# Nanobody variants against Ruegeria HisA1

The target was HisA1 from Ruegeria sp., or 1-(5-phosphoribosyl)-5-[(5-phosphoribosylamino)methylideneamino] imidazole-4-carboxamide isomerase 1, an enzyme of histidine biosynthesis. The site was a patch of loops and adjoining helices, mostly in the N-terminal part of the chain.

Target sequence: MMIYPTMELLDGRCVTLDKGNLDAPMIWHVDPVETAKGFAEAGAEWMHLTDFNALQGDSSNQDLVEELIRTAGLPIQLGGGIRSREQAEFWIEKGVGRVVIGTMAAYDPAAVAELAKYYPDQVVLAVDVWQGQVMTEGWRKSGAWTPEAFVKAFGNAPFAGILVTDIDSDMSDLDAQLGLISGLAEQAHSPVIASGVVRSKDDISRLKYLPNISGALVGRALFNKTITLEEAMETAQPNPEPVAEFL

Starting binder, a 119-residue nanobody (VHH): EVQLVESGGGLVQPGGSLTLSCAASGFTVSSNYLAWYRQAPGKKRELVAGINQGGHLINRDSVRGRFTISRDNAKNSVYLQMNSLRAEDTAVYYCVTYTQEGEKQFDYWGQGTLVTVSS

Co-folded model of the target and the binder:
């Protein structure tokens, strides 16, 4: 199972939001560029990046995001404010590894399915869930979709991944969150990535044994130092295979 | 104790320039995020320009190319150079930093300096 160290930006700062609340972010006192380089140095194969300013139509982080793409030393999957093919293509031309698309996909599934076909392995579908409904516009509006119907609407479009977030997080409800993610993974034709469920090393252990879960985002737990990135990646590995000796 | 003191606000004509200054004490500007926010009457505070710990610049779209944040580590000060000023830039401008102690975070705001752009 792949670990995606996750960075979220607001006003050029690494943040964590409680249920998407932009008015009271938890701000991490770290440099975003040095932090992303640290992800690469630890051996992460990908990172996830969310631009919360872009999600609100504000391009204040654009220069910082372009710097991260150039200098982090690992491929980035980028989300926030990608609402058209032109915007997706802008970031692809800047060298982002994958674009993460939610709101546009909820309003125009056919357009996003076509984008995934045109850019194979470069488009991630975001499925943000609150109380059985797909959320849009930065988790502020309930859409017309159930999660199951939403994923089904894309058929076999070749997404690089389907990123599932259950926003309605309560620590007592972790089993329900994993049930939702596992259920979507059973019907999906693309790899499923779990978001918002890793709070400790034990959560990674539970996820890696679920069928059809290809990866997990780890954000808050890295920044509050509950787990190191190295521990997360080690825990996520299946049984280590013996390295073949040459000669 | 952390303190931020803004100065350099005033009345200016459209198209004019101002330099705002923020004198910092109780922390080092070179190792902290610093930003200018502004608040117009009846509006929320909004980011204008920021400089992060690594020296990377953040700019609100409406001021990109017109406003420049910088810092002077020797004077422990942060500046906002404002050029091509417009009536909509009229606001109280605040210097802001954030610090962290363990898991607790603290935000510090100056008292603000008024910028008025009118003919």

None of these nanobodies was made or assayed, and all structures and binding outcomes are predictions. Residues are numbered sequentially along each chain, not by an antibody scheme.

In the starting model, the binder's CDR2 lay across target G12, D31, V33, S60, L64 and E67. CDR3 followed the target loop from P25 to H29, while CDR1 and nearby framework residues met target D11 and R13. Each variant was built on the best design so far, called the working design, and compared with it.

## 1. N52M

Against the target, the N52M form was predicted to perform on a par with the starting design. In CDR2, asparagine had only grazed target G12, D31, P32 and L64, whereas methionine settled against G12 and P32. Elsewhere, binder N59 lost a backbone hydrogen bond to target S60, which may have offset the closer packing. The mutation was not kept.

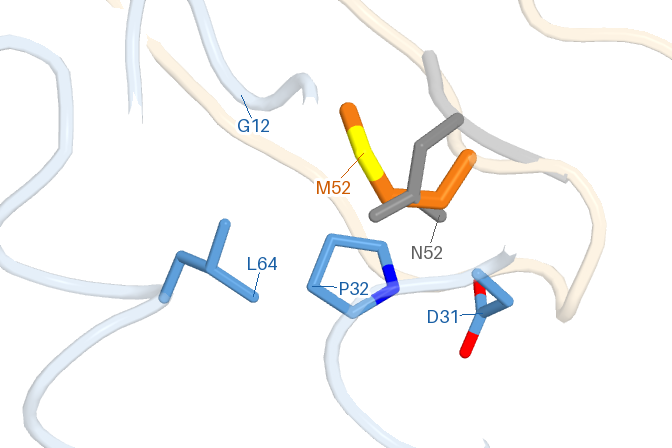
N52M beside target G12, D31, P32 and L64, with the old side chain in gray, the new one in orange and target residues in blue. These views use one predicted model apiece and draw its polar contacts as dashes; a bond that most other predictions lack is treated as absent in the text.

## 2. I58H

With I58H in place, predicted binding was weaker than for the working design. This CDR2 isoleucine had rested against target G12 and S60. Histidine lay against D11 and G12 instead and hydrogen-bonded to the D11 backbone, while binder Q100 lost its bond to the backbone of target H29. The new bond apparently did not repay the cost of fitting a polar ring into a spot held by an aliphatic group. Isoleucine stayed.

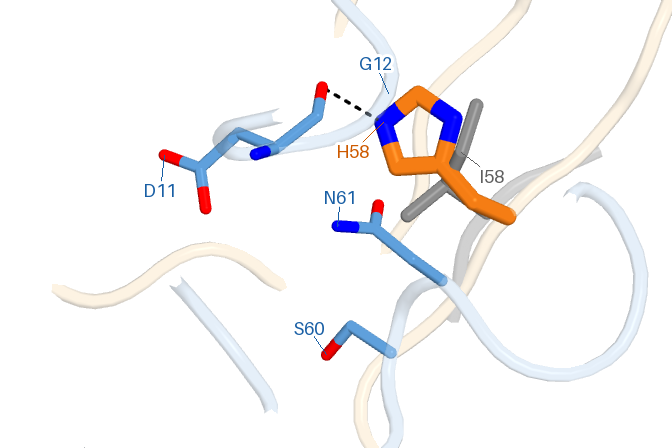
I58H with target D11, G12, S60 and N61.

## 3. I58V

I58V in the binder was expected to raise affinity for the target. Valine, one carbon smaller, retained the contacts with target G12 and S60 and added D11. Binder N59 gained a backbone-to-backbone hydrogen bond with S60, and binder N52 bonded to target D31 as the backbone of binder G54 let go of it. The shorter side chain probably let CDR2 sit closer to the target loops. I58V entered the working design.

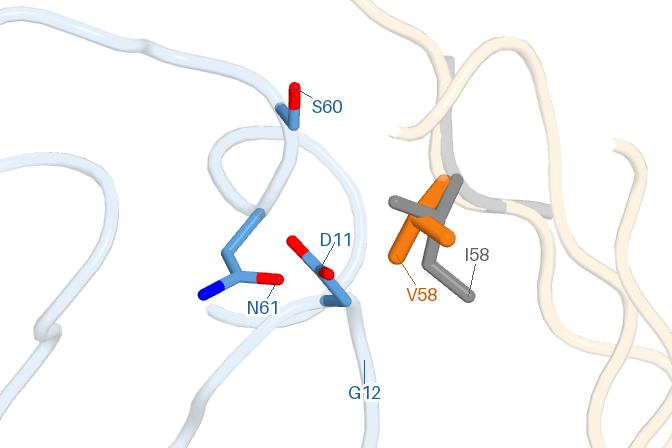
I58V with target D11, G12, S60 and N61.

## 4. V58T

The prediction for V58T was that binding went down. Threonine still touched target G12 and S60, but the D11 contact disappeared, as did a backbone hydrogen bond from binder N59 to S60. Threonine has nearly the shape of valine, with a hydroxyl replacing a methyl, so the comparison suggested that nonpolar character mattered here as well as size. Valine was retained.

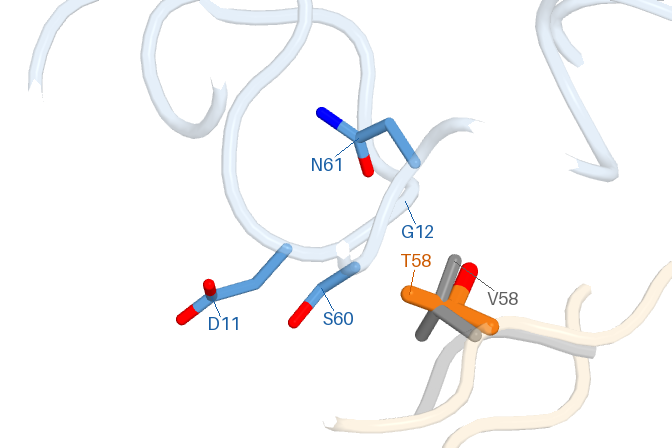
V58T with target D11, G12, S60 and N61.

## 5. L57T

Against the target, the L57T form was computed to perform better than the working design. This CDR2 leucine had made no steady contact, and threonine only brushed target D63 and L64.

The clearer changes lay nearby. Binder N52 traded its hydrogen bond to target D31 for contact with P32, binder Q53 came against D31, and the backbone of binder G54 regained its bond to D31. Threonine's own contacts did not explain the gain, which may have come from an effect on loop shape. L57T was carried forward with I58V.

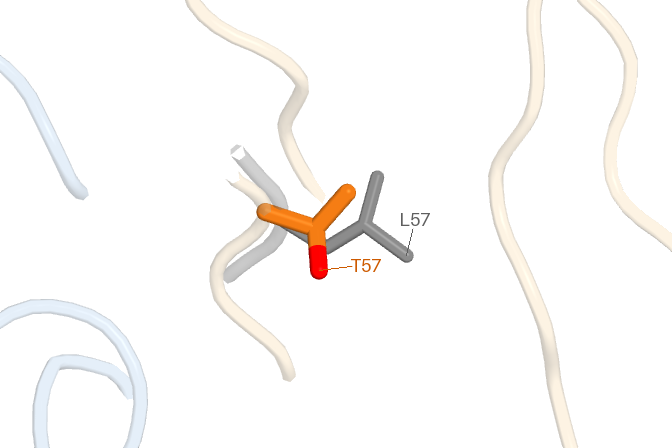
L57T in the binder, with no target residue near enough to be drawn.

## 6. Q105M

With Q105M in place, modelled binding was weaker than for the working design. In CDR3, glutamine had leaned on target I27 and hydrogen-bonded to its backbone. Methionine touched both M26 and I27 but gave up that bond, and binder E103 lost contact with M26. Nonpolar contact seemed a poor substitute for a polar partner to the target backbone. The mutation was dropped.

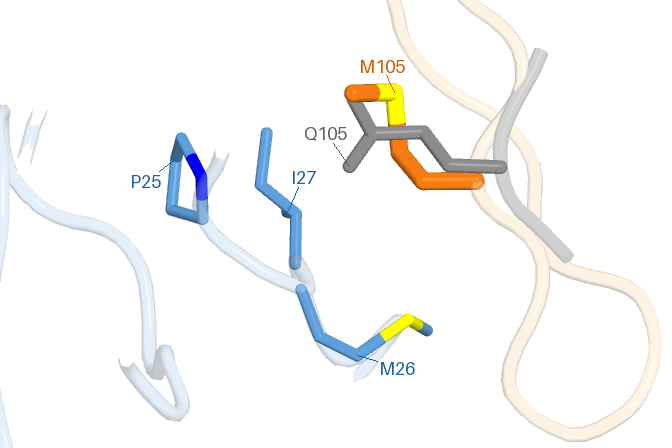
Q105M with target P25, M26 and I27.

## 7. Q100F

Q100F in the binder was expected to lower affinity. This CDR3 glutamine had lain against target W28 and H29, with a hydrogen bond to the H29 backbone. Phenylalanine contacted I27 and H29, but its ring could not supply that bond. CDR2 contacts shifted too, and binder H56 lost its hydrogen bond to target E67. The lost polar contacts plausibly outweighed the new packing, and glutamine stayed.

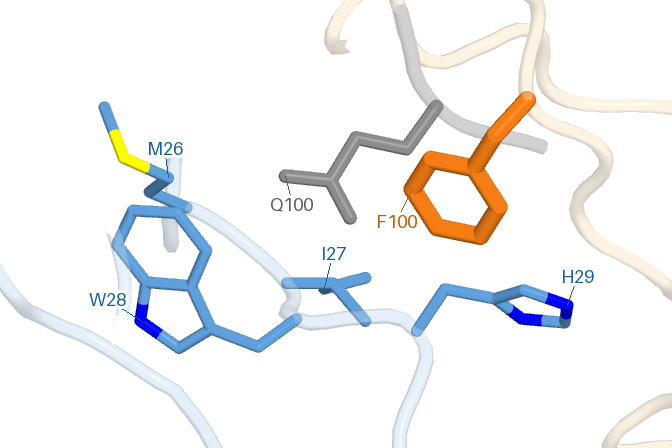
Q100F with target M26, I27, W28 and H29.

## 8. Q105T

For Q105T, the computed call was that binding went up. Threonine preserved both of glutamine's interactions, touching target I27 and hydrogen-bonding to its backbone. Binder E103 lost contact with target M26, just as it had with methionine, so that loss could not account for the opposite outcomes.

The backbone bond was the likelier distinction between threonine and methionine. No new contact explained the advantage over glutamine, although a shorter side chain may give up less freedom in forming the same bond. Q105T joined L57T and I58V.

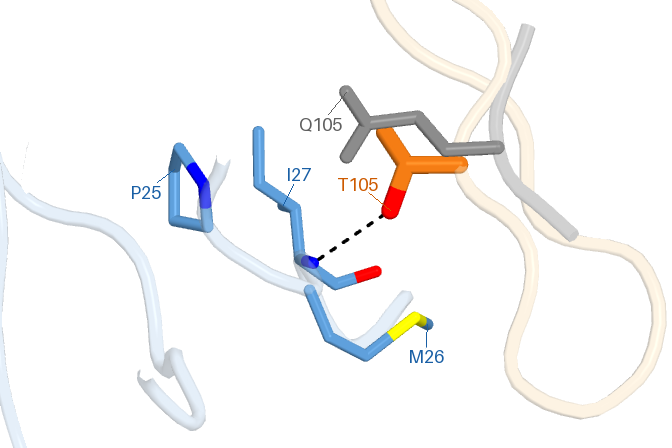
Q105T with target P25, M26 and I27.

## 9. V58L

Against the target, the V58L form was predicted to perform far worse than the working design. Valine had by now nestled among target G12, S60 and L64. With leucine, the nanobody could not be placed reliably, so no new contacts could be read. Leucine is larger and branches farther from the backbone, and it may have crowded this spot. Together with isoleucine, histidine and threonine, it pointed to a preference for a small, nonpolar, beta-branched residue. Valine stayed.

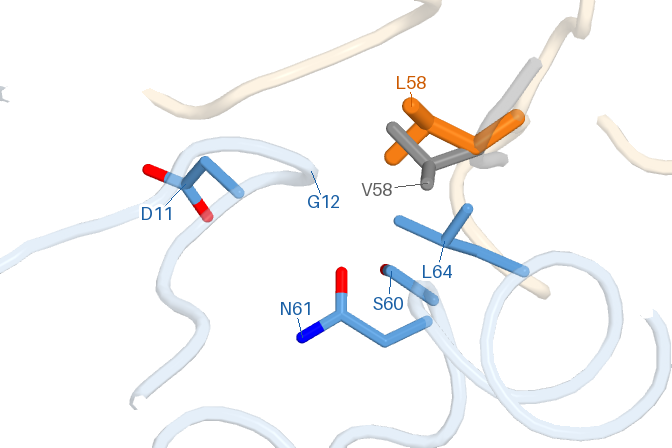
V58L with target D11, G12, S60, N61 and L64.

## 10. H56R

With H56R in place, predicted binding was weaker than for the working design. The CDR2 histidine had sat against target V33 and E67 and hydrogen-bonded to E67. Arginine kept that packing and formed salt bridges with target D31, E34 and E67, but also approached the positively charged K37.

Meanwhile, binder Y33, N52 and Q53 lost their packing against target G12, P32 and D31, respectively. Repulsion and a looser fit nearby may have cost more than the salt bridges returned. The mutation was not kept.

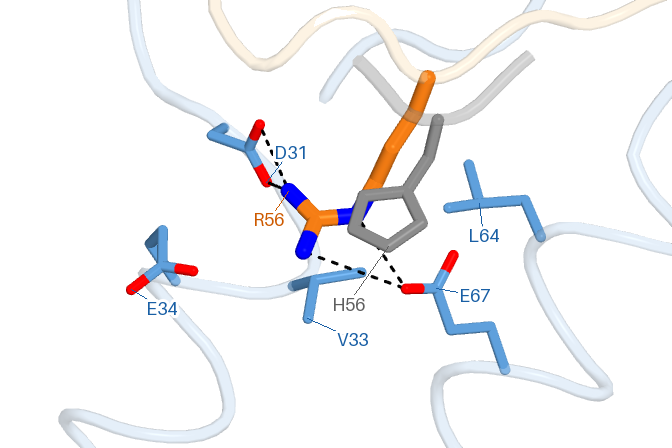
H56R with target D31, V33, E34, L64 and E67.

## 11. H56F

H56F in the binder was expected to lower affinity sharply. The model gave no trustworthy binding arrangement to compare with histidine's contacts at target V33 and E67. Phenylalanine is somewhat larger and lacks ring nitrogens, so it may have been a poor match for this acidic surface, though the cause remained uncertain. Histidine was retained.

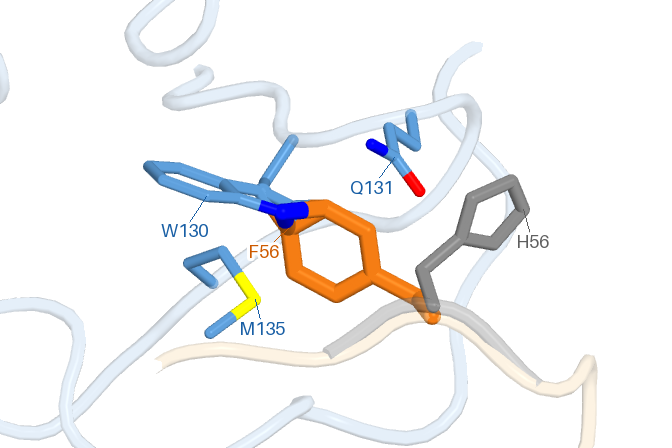
H56F, with the old binder laid onto the new pose and target W130, Q131 and M135 drawn.

## 12. N52T

The prediction for N52T was that binding went up. In the current model of the working design, asparagine hydrogen-bonded to target D31 and touched P32, and threonine did the same. Next door, binder Q53 gained a hydrogen bond to the backbone of target V30, while binder H56 lost its bond to E67.

The compact, branched threonine may have held CDR2 in a better position along the target loop. The result also suggested that the bond from H56 to E67 was dispensable. N52T was carried forward.

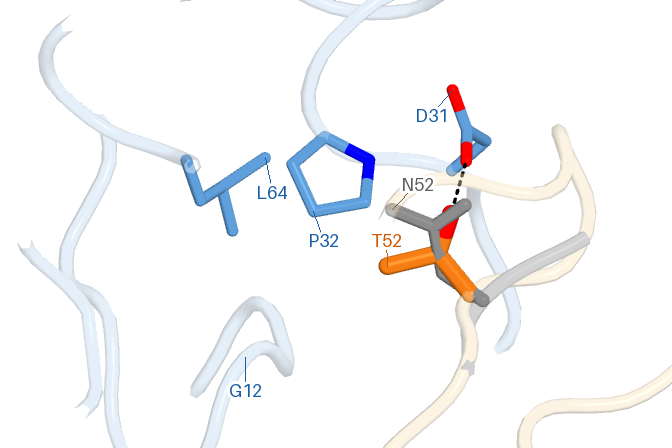
N52T with target G12, D31, P32 and L64.

## 13. T52Y

Against the target, the T52Y form was computed to perform far worse than the working design. Threonine had bonded to target D31 and fitted against P32, but the tyrosine variant yielded no dependable placement. Since the long, flexible methionine had been tolerated in the starting design, the difficulty was probably the rigid bulk of the ring. Threonine stayed.

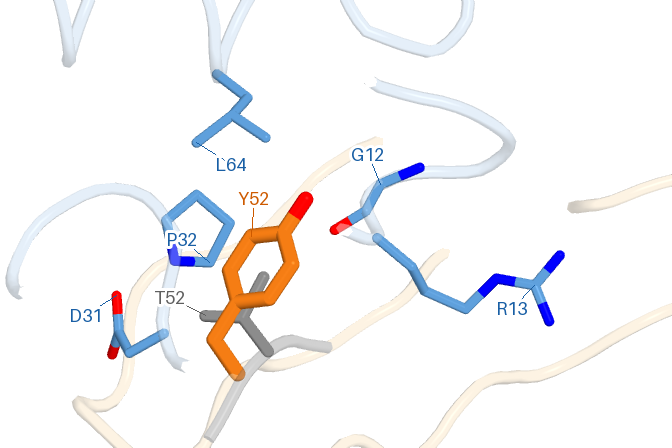
T52Y with target G12, R13, D31, P32 and L64.

## 14. T52H

With T52H in place, modelled binding was much weaker than for the working design. Histidine still touched target P32, but hydrogen-bonded to the G12 backbone in place of D31. Binder Y33 lost its packing against target D11 and G12, and binder Q53 lost its bond to V30.

New hydrogen bonds linked binder Y37 to target R13 and binder N59 to target S60, although binder D61 drew near the like-charged target D58. As with tyrosine, a ring at position 52 seemed to disturb the surrounding fit. The mutation was dropped.

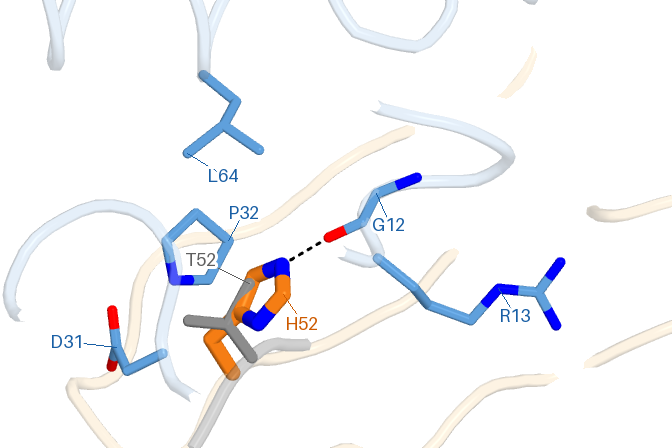
T52H with target G12, R13, D31, P32 and L64.

## The final design

The best design of the series was variant 12, carrying N52T, L57T, I58V and Q105T. It was predicted to bind far better than the starting design, and its interface was modelled with confidence.

Final sequence: EVQLVESGGGLVQPGGSLTLSCAASGFTVSSNYLAWYRQAPGKKRELVAGITQGGHTVNRDSVRGRFTISRDNAKNSVYLQMNSLRAEDTAVYYCVTYTQEGEKTFDYWGQGTLVTVSS

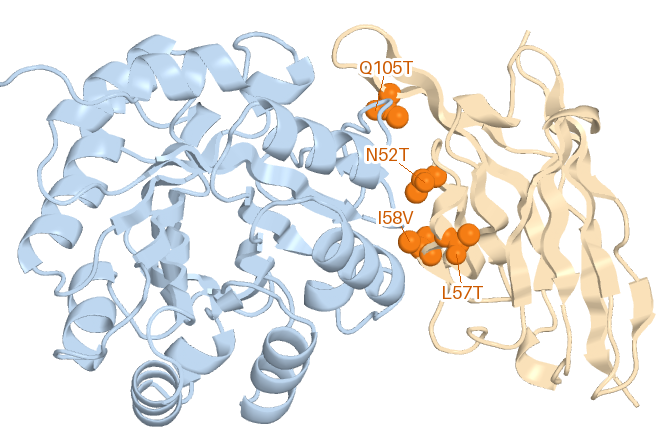
The whole final complex, with the target in pale blue, the binder in pale orange and the side chains that differ from the start as orange spheres.

## What this target wants from a binder

The predictions favored compact side chains in CDR2. Position 52 did best with threonine, which bonded to target D31 beside P32. Position 58 did best with the nonpolar valine against target G12, S60 and L64. Histidine was preferred at 56, next to target V33 and E67, and threonine surpassed leucine at 57, probably indirectly.

In CDR3, the predictions favored polar side chains able to hydrogen-bond to the target backbone: glutamine at 100 for H29 and threonine at 105 for I27.

Positions that were never varied also supported the final modelled interface. Binder Y33, Y37 and L47 gathered around target D11, and binder Y98 met target R13 and I27. Binder N59 and D61 bonded to target S60 and S59, respectively, while binder R64 and E103 formed salt bridges with target D63 and R220.

The predictions most strongly disfavored rings at 52, leucine at 58 and phenylalanine at 56. They also went against polar residues at 58, hydrophobic replacements that removed the backbone bonds at 100 and 105, and arginine at 56 despite its salt bridges.